# Redesigning a minibinder for a TPM domain-containing protein

The target is a TPM domain-containing protein from Pseudomonadota.

Target sequence: MGIRRIGKHLFTSRGKVYRAFSPDAFDAIERAIKASETRHAGQIRFVVEGALDGAPLFRDQPARERALDIFSQLRIWDTEHNNGVLIYLLLADHNVEIIADRGIDGRVGAGAWEAICREMEAEFRQGRFEQGVLRGIDRITAHLAEHFPRNGPNDNELPDAPVVV

Starting binder: SKELKKELIKDFKKLAKKFGSDNIKEVKRKLLKKYKKDKELMNAIHAVIASYFGVLNKPSSELSEEEKKKEFEKIVEEKMKELEKMIELEN

Backbone model:
Amino acid sequence: MGIRRIGKHLFTSRGKVYRAFSPDAFDAIERAIKASETRHAGQIRFVVEGALDGAPLFRDQPARERALDIFSQLRIWDTEHNNGVLIYLLLADHNVEIIADRGIDGRVGAGAWEAICREMEAEFRQGRFEQGVLRGIDRITAHLAEHFPRNGPNDNELPDAPVVV
Amino acid sequence: SKELKKELIKDFKKLAKKFGSDNIKEVKRKLLKKYKKDKELMNAIHAVIASYFGVLNKPSSELSEEEKKKEFEKIVEEKMKELEKMIELEN
Repeated sequence: MGIRRIGKHLFTSRGKVYRAFSPDAFDAIERAIKASETRHAGQIRFVVEGALDGAPLFRDQPARERALDIFSQLRIWDTEHNNGVLIYLLLADHNVEIIADRGIDGRVGAGAWEAICREMEAEFRQGRFEQGVLRGIDRITAHLAEHFPRNGPNDNELPDAPVVV
Repeated sequence: SKELKKELIKDFKKLAKKFGSDNIKEVKRKLLKKYKKDKELMNAIHAVIASYFGVLNKPSSELSEEEKKKEFEKIVEEKMKELEKMIELEN
């Protein structure tokens, strides 16, 4: 039982998300996602959750399980070419998860996603939340552009705006 | 309702057989459309979809593709049993 983790999440407010990410920061992240998608065939979503609460919190749900739930609920899987990529930030834990659909994940490999998560988390531990997300988008973009380059006009099947849960 | 839970159990059987298939997205879309007015059933559907990706993303060194299919089928069977139990409690 993660008693320390439960306490941390109970004392983290939704206001902490907005202290970490100003409206300008959310706008910058959205613009970065839009610009990124001109370079590759994938579709990126960024989701931030301040803290777990309720049943997920008290059953000590791992951030990766939570990310999978979000991937399902936001229908990030619902693209023609299985090219959705979720960046999920659980702010109370400074924990980042990247979930990539089948059309992407097999070529980039789980190790590459894990390395990007560690880079973003290092920025978050320094209090650099916007910068960490922008760095993560840039790093993901480099991998996607290498393996899944844009080869013509592409429909944007997922919204680019960040989601606060 | 009891009737919708029985229908979802049948639909989950179809979904379980579609692990890894190209048309599994159509099955997911149909489920989410059919049950969209029942929050409890929508939560169950989303939990199964999340489990699908959890199993799919396990490394092949941990689970072969056939083992992944069987694991997903077991997860779906557990969710079907949960729905059956809810039906019994409604009597």

All structures and binding effects here are computed rather than measured, so they may be mistaken.

## Step 1: L56I

The binder's L56, in helix 3, rests against the target's R102. Changing it to isoleucine sharply reduces predicted binding, and the starting design remains the baseline.

The variant cannot be placed reliably on the target. Isoleucine branches closer to the backbone than leucine, which may be awkward in this particular sequence, but the contacts do not explain so large a loss.

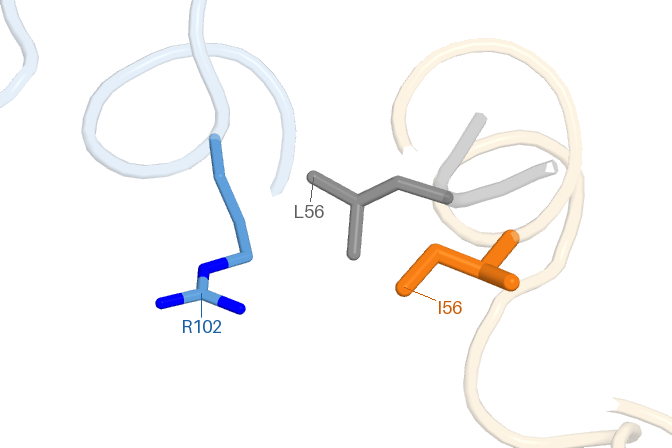
L56I beside the target's R102, with the old side chain in gray, the new one in orange and the target in blue. Throughout, dashed lines are the polar contacts of just the one model drawn; the discussion ignores those that don't recur across predictions.

## Step 2: K25N/I49L

In binder helix 2, K25 touches the target's W77 and T79 and hydrogen-bonds to N82 and the backbone of T79 and E80. The binder's I49, in helix 3, meets the target's S72 and W77. With both replaced, the design is predicted to bind far worse and is dropped.

No dependable binding arrangement emerges. Asparagine may be too short to reach lysine's partners, or leucine may fit poorly beside W77; the effects cannot be separated.

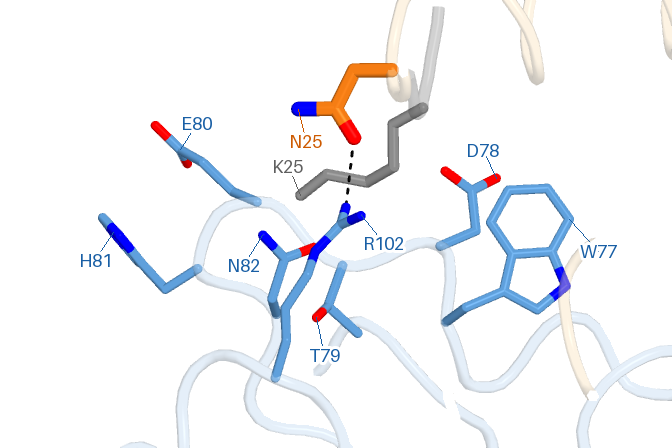
K25N with target residues including W77, T79, E80 and N82.

## Step 3: E84K

E84, in binder helix 4, has no lasting contact with the target. Predicted affinity increases when it becomes lysine, so E84K joins the baseline.

K84 makes no steady contact either. Reversing the charge might help the binder's own fold or its overall electrostatics, though the interface offers no direct explanation.

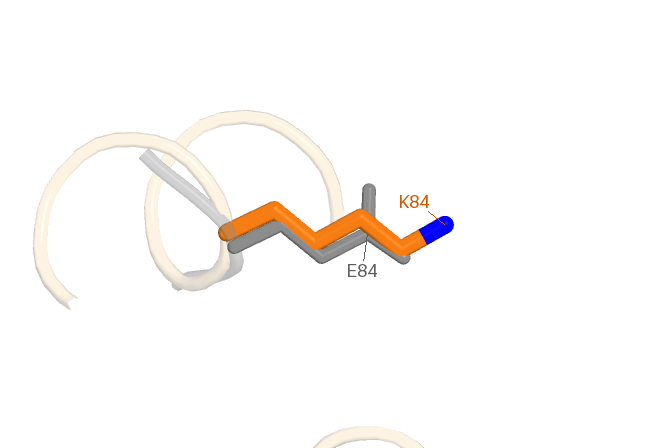
E84K, with no target residue near enough to show.

## Step 4: F53N

From helix 3, the binder's F53 lies against the target's aromatic F71 and W77. Asparagine here causes a large decrease in predicted affinity, and the baseline keeps F53.

The binder's position on the target becomes uncertain. A small polar amide probably cannot cover the hydrophobic surface that the phenyl ring does.

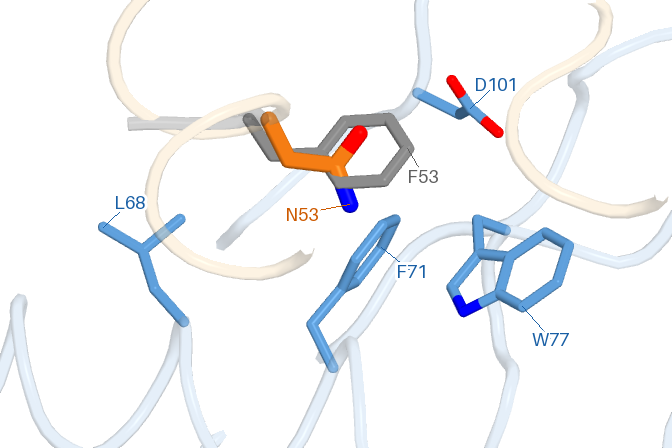
F53N overlaid on the baseline pose, among the target's L68, F71, W77 and D101.

## Step 5: L56F

The binder's L56, neighbor of the target's R102, now becomes phenylalanine. Predicted binding is reduced, so leucine stays.

F56 still touches R102. Aromatic rings can pair well with arginine, but this site may suit a less bulky side chain; the contacts alone do not settle it.

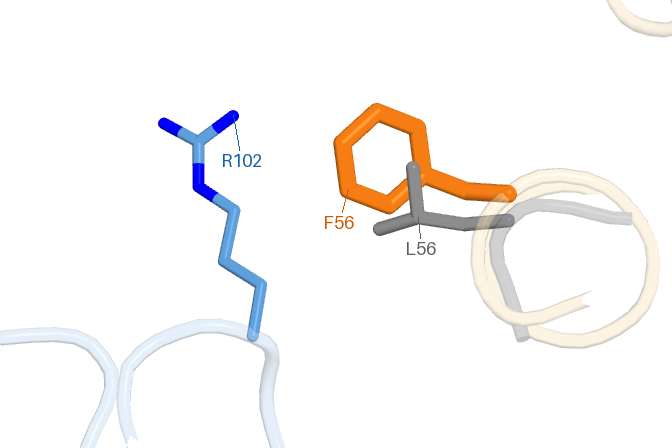
L56F next to the target's R102.

## Step 6: K28T/L32F

Both replacements fall in binder helix 2, where K28 leans on the target's W77 and L32 on R75 and W77. The pair is predicted to bind worse and is not kept.

T28 and F32 retain those partners. Elsewhere, the binder's I49 loses W77, its F53 meets the target's R102, and its K25 comes close to that same positively charged arginine. Shifted packing and charge repulsion could account for the loss, but neither replacement can be singled out.

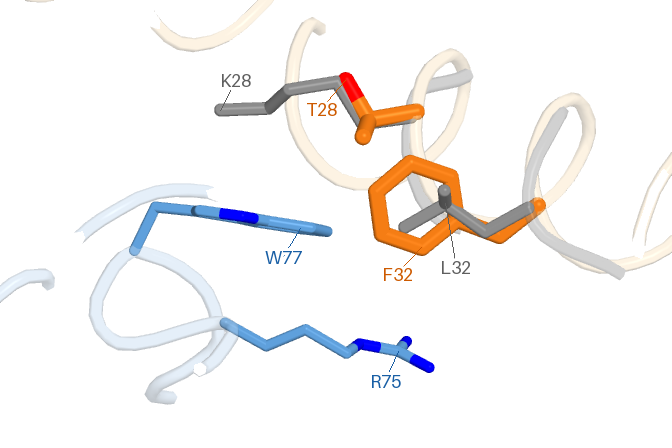
K28T and L32F with the target's R75 and W77.

## Step 7: M80K

M80 is another helix 4 residue of the binder with no persistent target contact. With lysine in its place, predicted binding is improved, and the baseline now carries M80K/E84K.

K80 gains no regular partner, so contacts again leave the result unexplained. Both retained replacements make helix 4 more positive, which hints at an indirect effect of charge.

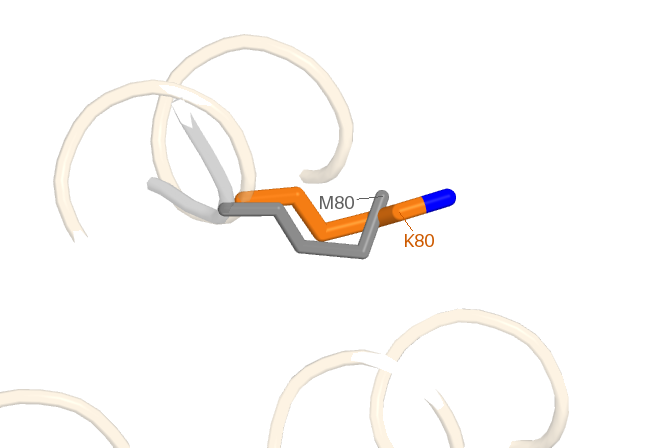
M80K, with no target residue within drawing range.

## Step 8: F53Y

Tyrosine adds a hydroxyl to the binder's F53, the ring that meets the target's F71 and W77. Predicted affinity decreases, leaving the baseline as it is.

Y53 keeps both aromatic neighbors, and the binder's H46 adds a packing contact with the target's S72. The ring seems to preserve the arrangement in a way asparagine does not, while the hydroxyl may be costly to bury.

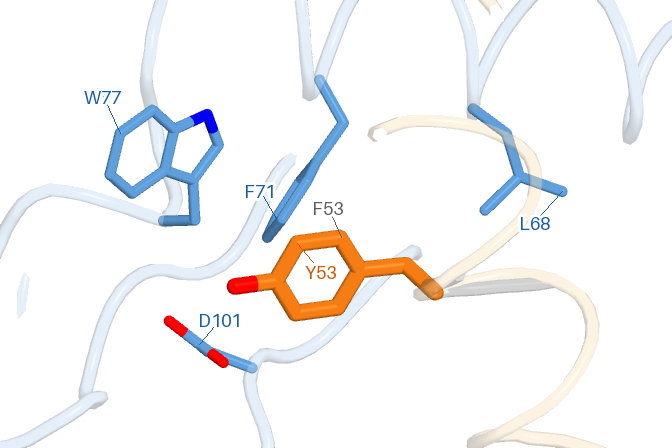
F53Y among the target's L68, F71, W77 and D101.

## Step 9: L32N

The binder's L32 sits against the target's R75 and W77. An asparagine at this position is predicted to bind far worse and is discarded.

The modelled complex no longer has a trustworthy geometry. Asparagine is near leucine in size but polar, suggesting that tryptophan and the hydrocarbon stem of arginine need a nonpolar partner here.

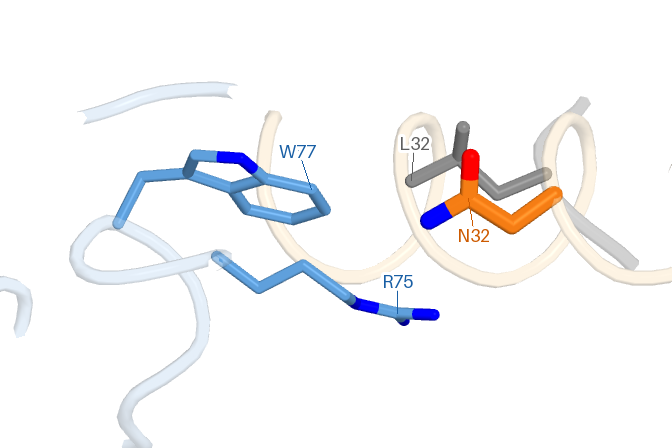
L32N superimposed on the baseline pose, beside the target's R75 and W77.

## Step 10: L32V

Valine shortens the same binder side chain, next to the target's R75 and W77, while keeping it hydrophobic. The result is reduced predicted binding, and L32 remains.

V32 reaches R75 but not W77, while the binder's H46 picks up packing against the target's S72. With a milder loss than asparagine's, valine appears to have suitable chemistry but too little reach.

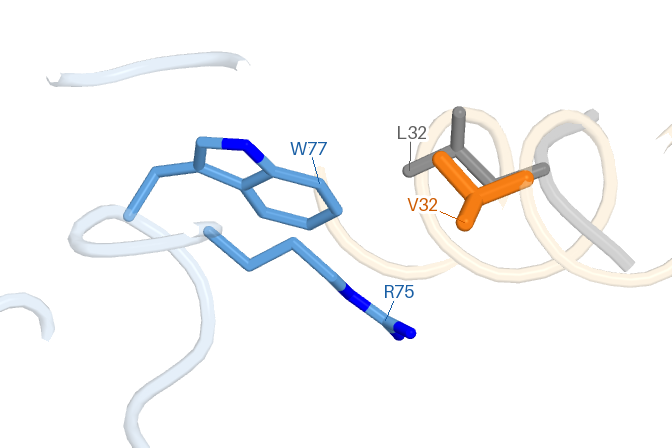
L32V alongside the target's R75 and W77.

## Step 11: S21E

S21 lies in a binder loop and only grazes the target's R102. Predicted affinity decreases steeply with glutamate, so the baseline keeps serine.

E21 forms no salt bridge with R102, nor any other consistent target contact. The size of the loss is not evident from the contacts; perhaps serine helps shape the loop leading into helix 2.

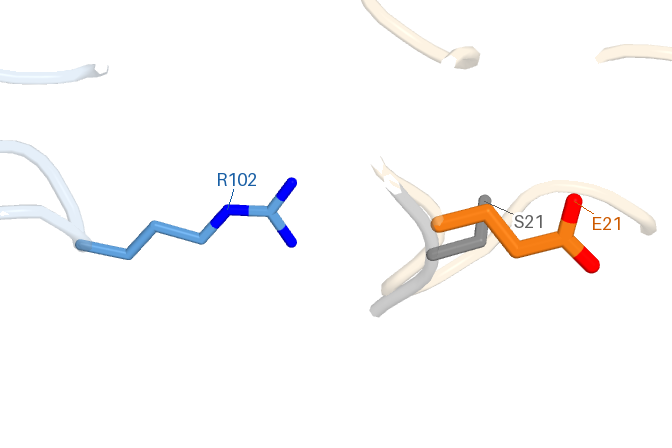
S21E and the target's R102.

## Step 12: F53V/N57Y

In binder helix 3, F53 contacts the target's F71 and W77, while N57 just brushes R64, I99, A100 and D105. Replacing both greatly reduces predicted binding, and neither change is carried forward.

The variant has no convincing placement. Losing the ring at 53 would fit the F53N result, but a bulky tyrosine at 57 could also contribute.

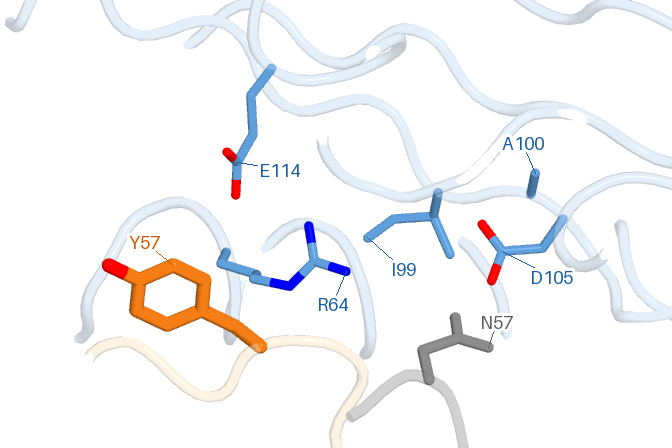
N57Y laid over the baseline pose, with the target's R64, I99, A100, D105 and E114.

## Step 13: H46L

H46, in binder helix 3, hydrogen-bonds with the target's S72 through backbone and side-chain atoms, and also touches Q73. The leucine variant is predicted to bind much worse and is set aside.

Where it would sit on the target is unclear. Leucine's side chain cannot form hydrogen bonds, so a polar anchor is probably lost.

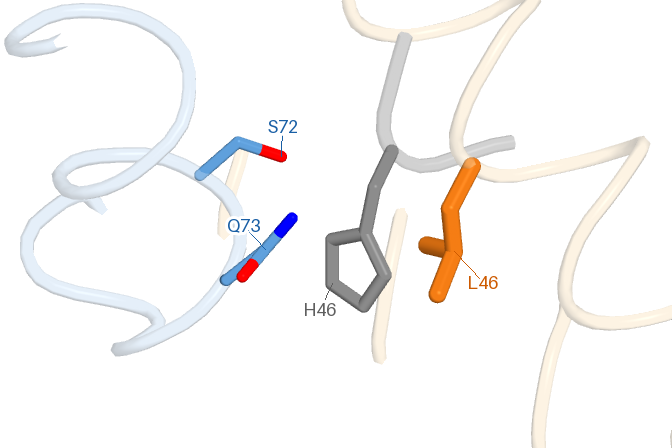
H46L mapped onto the baseline pose, near the target's S72 and Q73.

## Step 14: H46K

This time lysine replaces the binder's H46, opposite the target's S72 and Q73. Predicted affinity decreases by a wide margin, and histidine stays.

Again the complex is poorly defined. Lysine can donate hydrogen bonds, so polarity alone seems insufficient. The site may need histidine's compact ring, which can both donate and accept them.

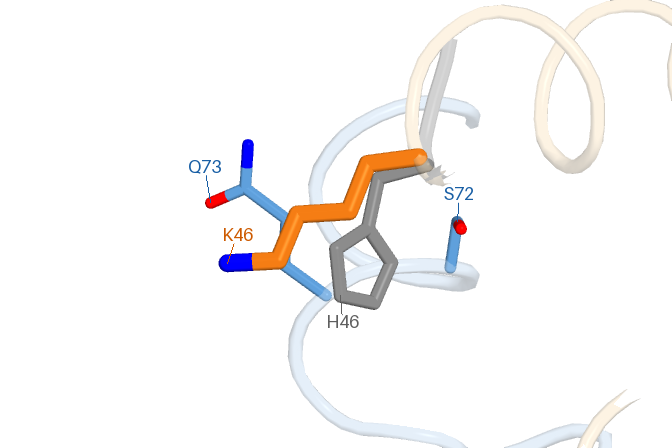
H46K overlaid on the baseline pose, with the target's S72 and Q73.

## Step 15: R29L

The binder's R29, in helix 2, lies along the target's W77 and D78 and forms a salt bridge with the aspartate. Predicted binding is strongly reduced with leucine, so R29 is retained.

L29 still touches W77 but loses D78 altogether. That points to the charge pair as an important part of arginine's contribution.

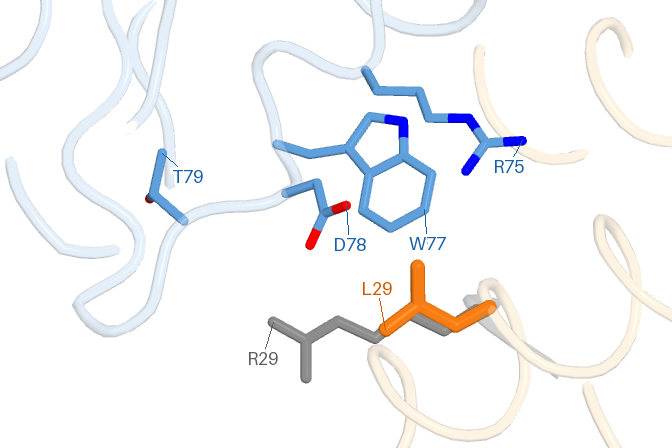
R29L with the target's R75, W77, D78 and T79.

## Step 16: K28M/L56I

The binder's K28 rests on the target's W77, and its L56 on R102. Together, these replacements improve predicted binding, and both enter the baseline.

M28 and I56 keep the same partners. The binder's K25 gains a salt bridge to the target's D101 and a hydrogen bond to the backbone of W77, giving up its bond to the backbone of the target's E80. The backbone of the binder's G20 loses its hydrogen bond to R102.

Methionine is long and flexible like lysine but uncharged, which may suit tryptophan. Yet L56I alone is strongly unfavorable in step 1, so its effect seems to depend on context. K28M is never tested alone, and M80K/E84K are now present too, so neither new replacement can take sole credit.

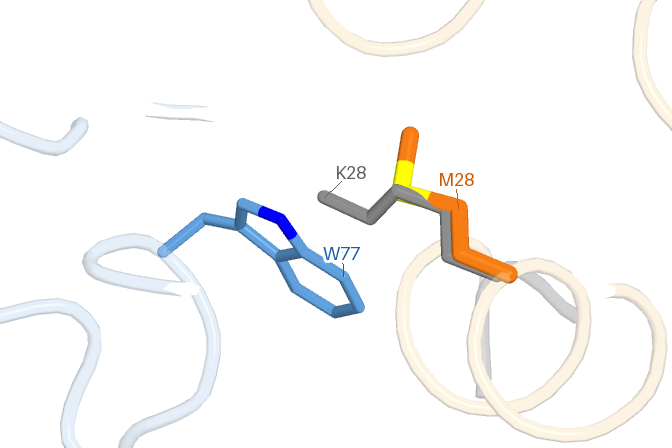
K28M against the target's W77.

## The resulting design: K28M/L56I/M80K/E84K

The best design is the one from step 16. It is predicted to bind far better than the start, and its interface is modelled with confidence.

Final binder: SKELKKELIKDFKKLAKKFGSDNIKEVMRKLLKKYKKDKELMNAIHAVIASYFGVINKPSSELSEEEKKKEFEKIVEEKKKELKKMIELEN

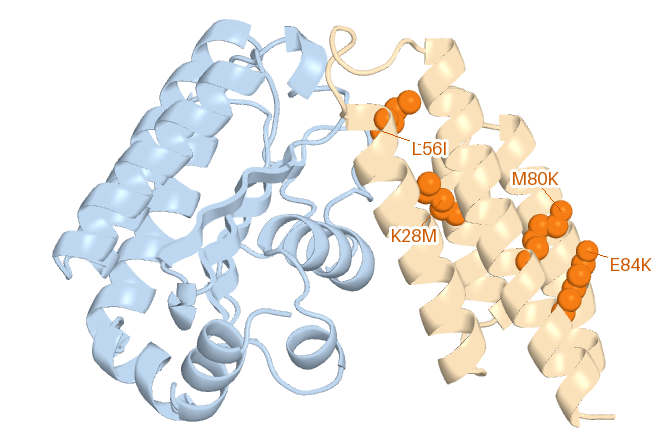
The whole final complex, with the target in pale blue, the binder in pale orange and side chains that differ from the start as orange spheres.

## What this target wants from a binder

The predictions favor nonpolar packing around the target's loop residue W77, supplied by binder helices 2 and 3 through M28, L32, I49 and F53. Of the side chains tried, leucine does best at 32, where it reaches both R75 and W77, and phenylalanine does best at 53, where it also meets F71. Nearby, the binder's A50 touches the target's L68. Position 56 favors an aliphatic side chain against the target's R102, with isoleucine succeeding only alongside other replacements.

Specific polar contacts surround this patch. The predictions favor histidine at 46 for the target's S72 and arginine at 29 for its D78. In the final model, the binder's K25 engages the target's W77, N82 and D101, and its N57 hydrogen-bonds to the backbone of A100, although neither position is tested alone.

The computed results argue against small or polar side chains at 32 and 53, leucine or lysine at 46, losing the charge at 29, phenylalanine at 56 and glutamate at 21. Away from the interface, they favor lysines at binder positions 80 and 84, for reasons the contacts do not reveal.